Stepwise Substitution of a Minibinder against a Nucleotidyl Transferase Domain

The target is a nucleotidyl transferase domain-containing protein from a marine metagenome; enzymes of this family transfer nucleotide groups onto other molecules. The binder is a minibinder of 65 residues. No laboratory measurements were made: the structures and the effects on binding described here are all computational predictions.

Target sequence: MVETLFCAREKISDSVIVSYGDIIYEKKVLEKLLSSSDDISVITDENWMEYWKIRFENPLDDAESLVLDNNGNITSIGQKTDNVENIDGQYIGLMKFQNRGTEFLKSFYDKCKLRVRNGKNPLNPKVPFEKSYMTDLLHGMVNEGYKIKAIPVRNGWLELDSYDDFVKYQLMFKEKTISKFFNAYDN
Starting binder sequence: GKKYRVFIIDEYMEEPIVIDDVKDHIFIEDKRPNGGPLMALYDPDRNILYLLYVDGSTETVYLDN

Here is the predicted structure of the unmutated complex.
Amino acid sequence: MVETLFCAREKISDSVIVSYGDIIYEKKVLEKLLSSSDDISVITDENWMEYWKIRFENPLDDAESLVLDNNGNITSIGQKTDNVENIDGQYIGLMKFQNRGTEFLKSFYDKCKLRVRNGKNPLNPKVPFEKSYMTDLLHGMVNEGYKIKAIPVRNGWLELDSYDDFVKYQLMFKEKTISKFFNAYDN
Amino acid sequence: GKKYRVFIIDEYMEEPIVIDDVKDHIFIEDKRPNGGPLMALYDPDRNILYLLYVDGSTETVYLDN
């Protein structure tokens, strides 16, 4: 994911939106991201537990940290946890870099790439540097002192990650029972 | 309005999809023009693409390699 993005490093300038390819989101979610003035902003779903419950038998088995300070800046993201107190929301894979944010992103990536020449992947010791997750990069930036603002939403998105998701969404769209989580008709 | 450069990334992609000069509000409508699929799921083991439409209909695409 990180290495995929940085294949186009020279295009990372000015105002940039990064979106995962396996998500959809309502217009209001994107509008909220676009309205942020922060250098680095990520969309977070505060109602994630209700959404995870339709996708997973045990929501906490597939949950990662997202912890915010009093100003709504991220202090932890994407770390394995089974403690709901470390989950203020779920990162959805939709984010914006603007102002100096694109410079910060590239500078931190370059620093990590140089550090990996000394052996371990500084973003995630469990995987090669070329296999780093975007949340590994964002968490590393937070630890380096960069400010990453969480932009909260309550639902308004879907992630299609598995065939089990596909079957569930197929039925819910046909029966029109998915609108609590994603409303395709009220954009 | 302000213009954005959009990067779409996925774990199965070697390079991002890059969309230049996207204005604030055009970005959302590209997901569903002309009744195209709402979501897609890629199965790398079978090289199959599963398509989901807003009415709950589906399509299976067998990709050749």

The target site combines a strand (S15 to Y20), neighboring helices that contribute L5, A8, K11, L30 and L34, and a second apolar patch around Y163, F166, Y169 and F173. In the starting model, strand 1 of the binder paired with the target strand through backbone hydrogen bonds from R5, F7 and I9. The side chains of F7 and I9 pointed into apolar surroundings. Binder helix 1 lay near target residues Y25, K27, L30 and L34, while binder strands 3 and 4 covered the second patch with L38, M39, L41, Y50 and L52. Substitutions were tried on the best design so far, called the parent.

The first design combined I8S+I9S+D10V. It was predicted to destabilize the complex strongly, and the parent was kept. In the parent, I9 of strand 1 packed against target residues M1, T4, L5, V18, Y20 and M134, while I8 and D10 made only light contacts. The variant had no reliably modelled pose, so its contacts cannot be compared. Replacing apolar I9 with small, polar serine probably contributed, but the three substitutions were not separated.

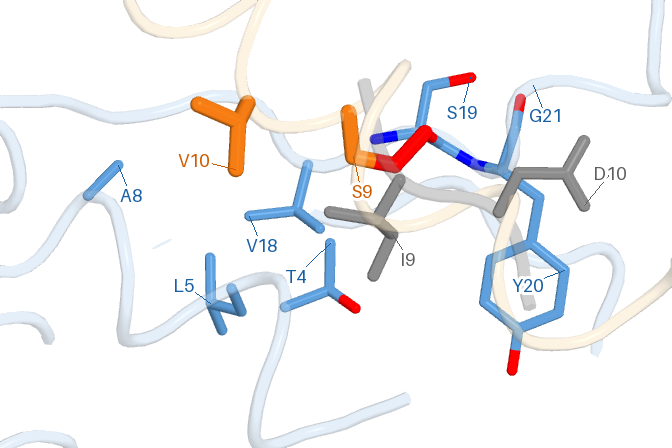
I9S and D10V, with the old side chains in gray, the new ones in orange and target residues T4, L5, A8, V18, S19, Y20 and G21 in blue. These views use one predicted model apiece and draw its polar contacts as dashes; the text follows the consensus of the predictions, so the two can differ.

D10S changed the loop after strand 1. It was predicted to leave the stability of the complex about unchanged, so the parent stayed. D10 had lightly touched target residues M1, T4, G21 and D22; S10 kept only the touches to M1 and T4. An acid so near D22 of the target is unlikely to have been contributing much.

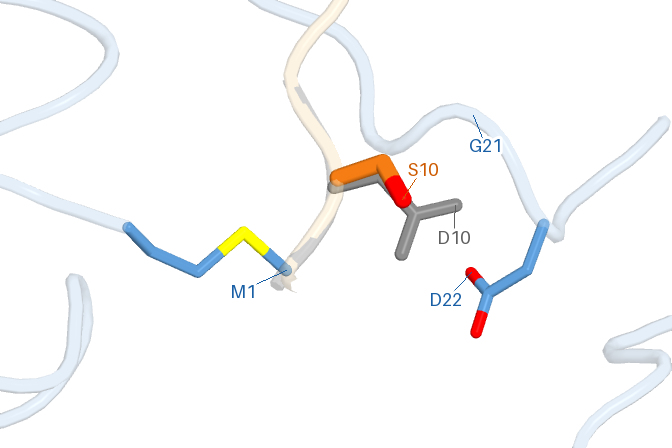
D10S, with target residues M1, G21 and D22.

At the next loop position, E11Y was also predicted to make no appreciable difference, and it was not carried forward. Both the glutamate and the tyrosine only grazed M1 of the target. The larger aromatic ring found no new partner, which probably explains the flat result.

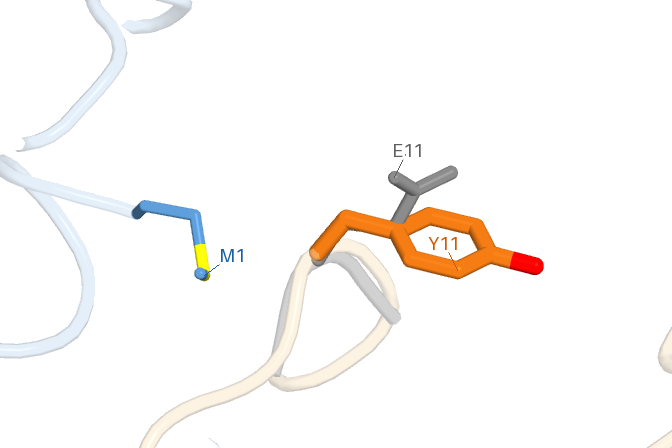
E11Y, with target residue M1.

E14D shortened an acidic side chain in the same loop. The complex was predicted to be neither stabilized nor destabilized, and the parent remained. Charge was preserved, and both residues sat at the margin of the interface, lightly touching T4 and C7 of the target.

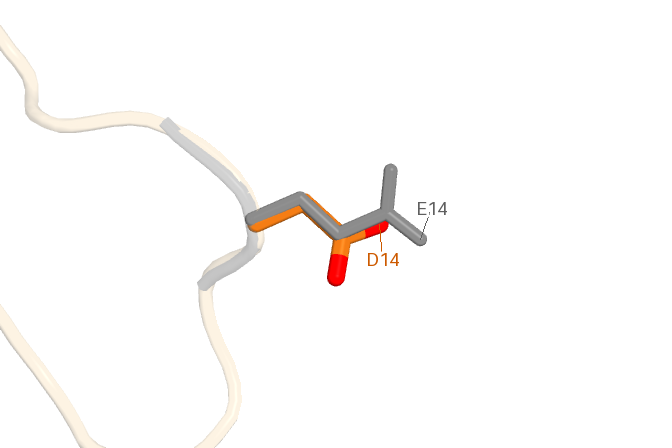
E14D, with no target residue close enough to be drawn.

E14V removed the charge at that position altogether. Again the predicted stability was about the same, and the parent was retained. Valine made the same light contacts with T4 and C7. Together the two variants suggest that neither charge nor side-chain length matters much here.

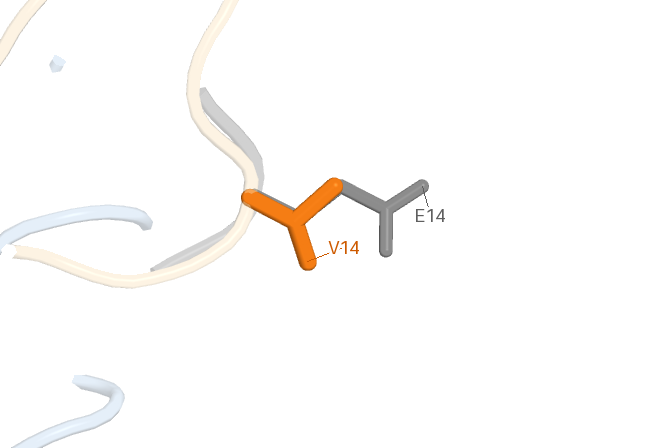
E14V, with no target residue close enough to be drawn.

The next design carried K2N+I8H+L41V. It was predicted to destabilize the complex, so it was set aside. K2, in the loop before strand 1, had hydrogen-bonded to target residues S15 and Q98; N2 held no lasting contact. H8 kept a light touch on S19 only. On strand 3, V41 still packed against L160 and S162 but exchanged Y163 for F166. The lost K2 hydrogen bonds may account for part of the drop, though the design cannot say which substitution was responsible.

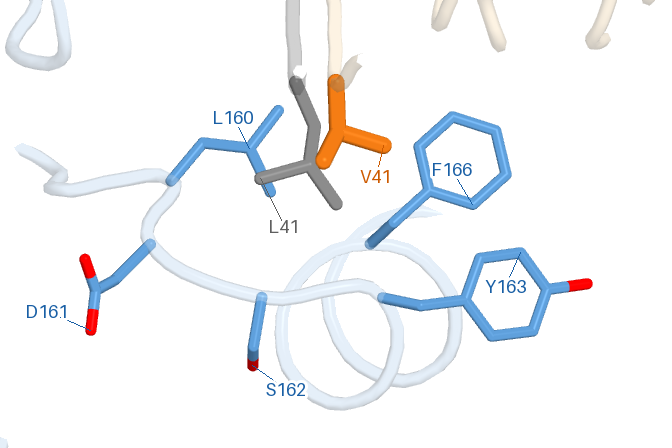
L41V, with target residues L160, D161, S162, Y163 and F166.

M13H altered the loop following strand 1. Its predicted effect on the complex was negligible, and the parent stayed in place. The contact at this position is a hydrogen bond from the binder's own backbone to T4 of the target. It survived the change, as might be expected of a bond that does not use the side chain.

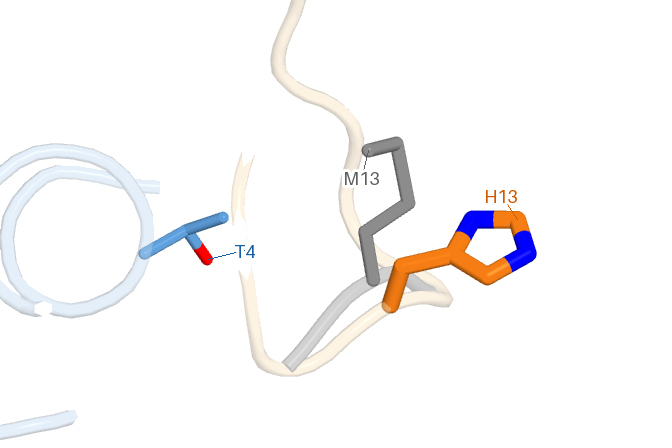
M13H, with target residue T4.

F7Y+E15K+A40G was tested as a set. It was predicted to destabilize the complex, and the parent was kept. Y7 retained the packing of F7 against L5, A8, K11, I12 and V16, reached V18, and hydrogen-bonded to the backbone of A8, K11 and I12. K15 and G40 made only light contacts, as E15 and A40 had, and M39 lost its contact with E159. These contacts do not explain the decline, and no single substitution can be blamed.

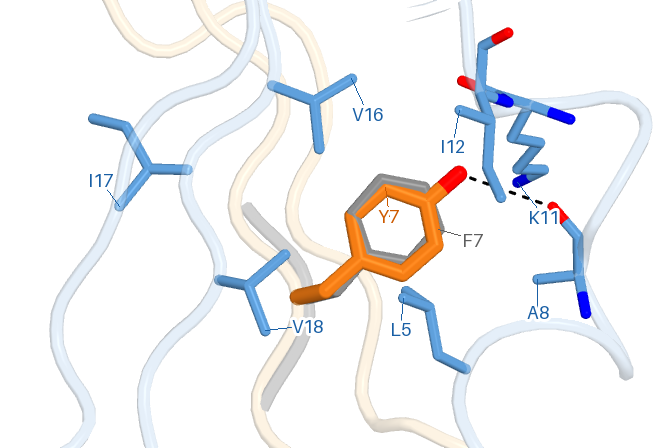
F7Y, with target residues L5, A8, K11, I12, V16, I17 and V18.

K31M replaced a charged residue on helix 1 with an apolar one. It was predicted to have almost no effect on the complex, and the parent was unchanged. The lysine had brushed I24 and Y25 of the target; the methionine brushed only Y25. With so little contact on either side of the change, a small effect is reasonable.

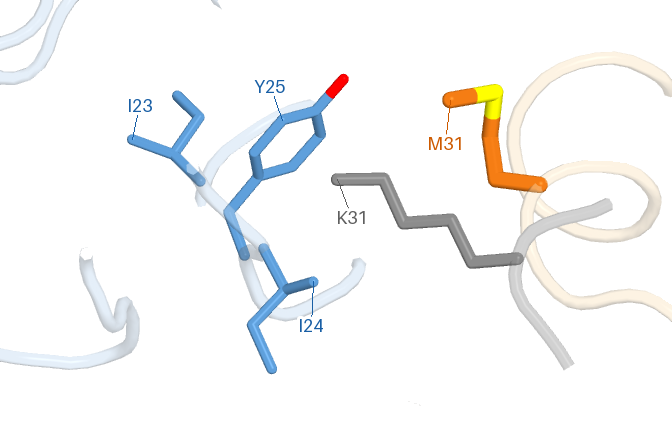
K31M, with target residues I23, I24 and Y25.

L51R placed a positive charge on strand 4. The complex was predicted to be about as stable as before, and the parent carried on. Leucine and arginine alike touched F166 of the target only lightly, so this position appears to lie at the edge of the contact area.

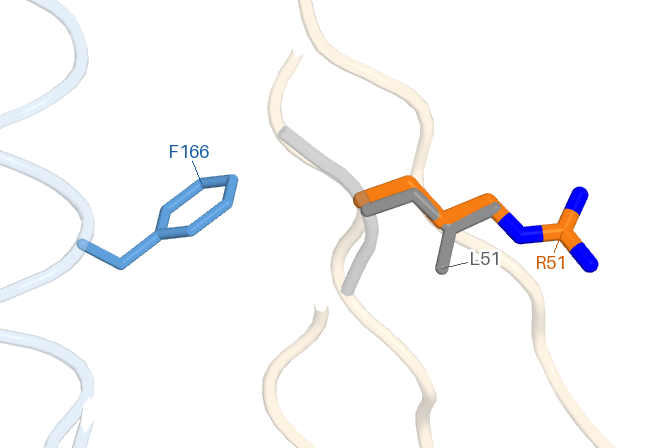
L51R, with target residue F166.

M13F+R32N+D55P changed two loops and helix 1 at once. It was predicted to destabilize the complex strongly, and was not adopted. In the parent, M13 supplied its backbone hydrogen bond to T4, R32 had no lasting contact, and D55 lightly touched F173 and K174. The variant lacked a dependable modelled pose, so the cause stays open. Proline can restrict a backbone, which makes D55P one candidate.

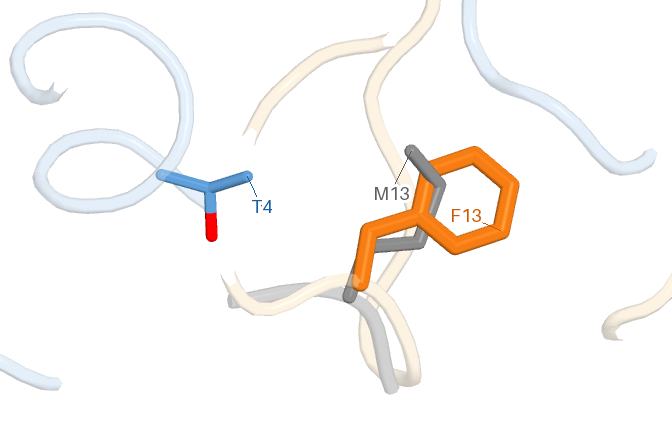
M13F, with target residue T4.

I28M swapped one apolar helix residue for another. It was predicted to be neutral for the complex, and the parent was retained. I28 had packed against K27 of the target; M28 made looser contact with K27 and L30. The apolar character was preserved, which may be why little changed.

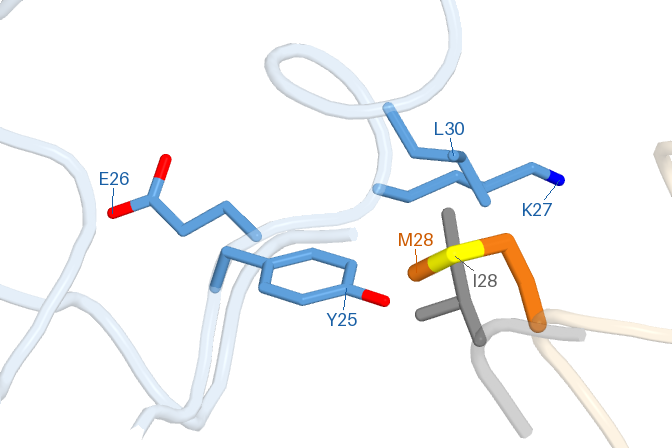
I28M, with target residues Y25, E26, K27 and L30.

Y4F removed a hydroxyl group from the loop just before strand 1. It was predicted to stabilize the complex, and it became the new parent. Y4 had packed against S15, I17 and L34 of the target. F4 kept those contacts and added V16 and K96, while nearby K2 exchanged its hydrogen bond to S15 for one to N99. The aromatic ring, rather than the hydroxyl, seems to be what this position uses.

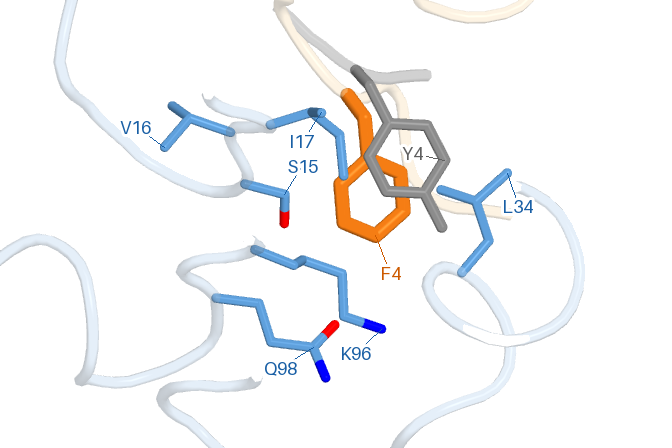
Y4F, with target residues S15, V16, I17, L34, K96 and Q98.

F7R+L41R+L52S was built on the Y4F parent. It was predicted to destabilize the complex strongly, so that parent was kept. F7 had filled the apolar surroundings of L5, A8, I12 and V16; L41 had packed on L160, S162 and Y163; L52 had packed on F166, Y169, Q170 and F173. No trustworthy pose was modelled for the variant. Putting charged or polar groups at three apolar contacts is a likely reason, although their separate shares are unknown.

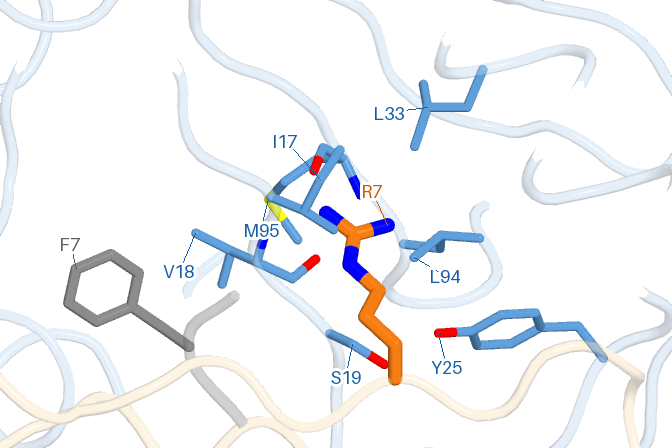
F7R laid onto the earlier design's pose, with target residues I17, V18, S19, Y25, L33, L94 and M95.

P33L changed the end of helix 1. It was predicted to stabilize the complex and was carried forward with Y4F. P33 had no lasting contact with the target, whereas L33 packed against F182 and A184. The added apolar contact probably accounts for the gain.

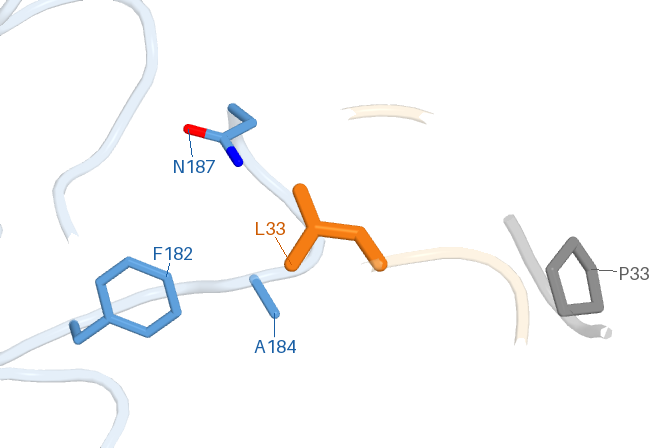
P33L, with the old binder laid onto the new pose and target residues F182, A184 and N187.

E15S+E29L+A40S was made on that parent. The trio was predicted to stabilize the complex, and all three substitutions were carried forward. S15 and S40 made the same light contacts as the residues they replaced. E29 had lacked a lasting contact, but L29 packed against Y25 and K27 of the target. R32 also gained a hydrogen bond to the backbone of I23 and packing on I24. The new apolar contact of L29 is a plausible contributor, but the design does not isolate it.

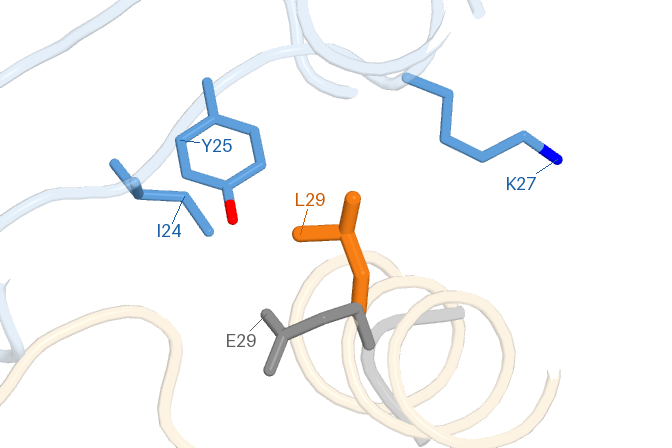
E29L, with target residues I24, Y25 and K27.

F4H returned to the loop position before strand 1. It was predicted to leave the stability of the complex about the same, and the parent kept F4. H4 held the packing on S15, I17 and L34 and gained a hydrogen bond to S15, but lost V16 and K96. That new bond may have offset the narrower packing.

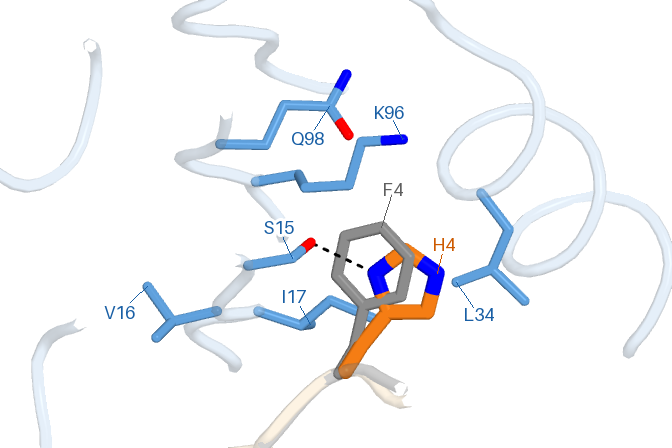
F4H, with target residues S15, V16, I17, L34, K96 and Q98.

V54K introduced a positive charge in the loop after strand 4. No real change in the stability of the complex was predicted, and V54 was kept. Valine had packed on A184 and Y185. Lysine did the same, also reached F173, and formed a hydrogen bond from its backbone to Y185. Meanwhile L33 lost its contact with A184 and M39 lost I23, so gains and losses may have balanced.

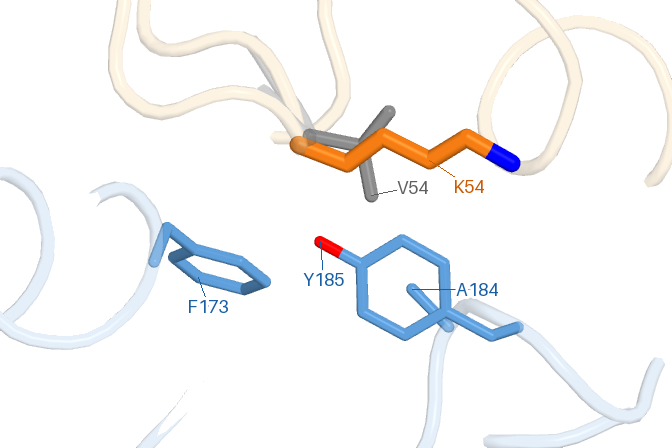
V54K, with target residues F173, A184 and Y185.

The best design therefore carried Y4F+E15S+E29L+P33L+A40S, and was predicted to be far more stable in complex than the starting design.

Final binder sequence: GKKFRVFIIDEYMESPIVIDDVKDHIFILDKRLNGGPLMSLYDPDRNILYLLYVDGSTETVYLDN

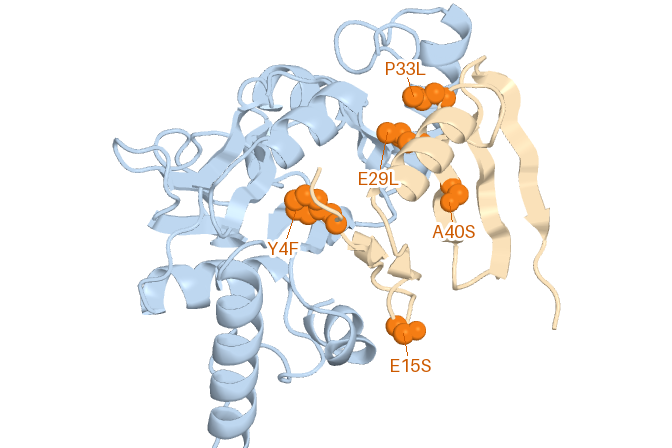
The whole final complex, with the target in pale blue, the binder in pale orange and the side chains that differ from the start as orange spheres.

The predictions favor a binder that pairs its first strand with target strand S15 to Y20 and presents apolar side chains on both sides of that pairing. Position 4 suits an aromatic ring: phenylalanine was predicted to be better than tyrosine, and histidine about equal to phenylalanine. Positions 7 and 9 face apolar surroundings and appear to call for large apolar residues, phenylalanine and isoleucine here. Every change to them was predicted to be harmful, but always in company with others, so this lesson is an inference. The same caution applies to leucine at positions 41 and 52, which cover the patch around Y163, F166, Y169 and F173.

On helix 1, leucine at position 33 is the clearest addition, because it was tested alone and met F182 and A184. Leucine at position 29 is favored with less certainty, since it arrived with E15S and A40S. Lysine at position 2 is worth keeping for its hydrogen bonds, though its replacement was tested only within a group.

Positions 10, 11, 14, 31 and 51 touch the target lightly, and the single substitutions tried there had little predicted effect. Positions 28 and 54 make firmer contacts but also tolerated the single changes tried, as did position 13 when methionine became histidine. What the predictions most advise against is placing charged or small polar side chains at the apolar contacts of strands 1, 3 and 4, especially several at once.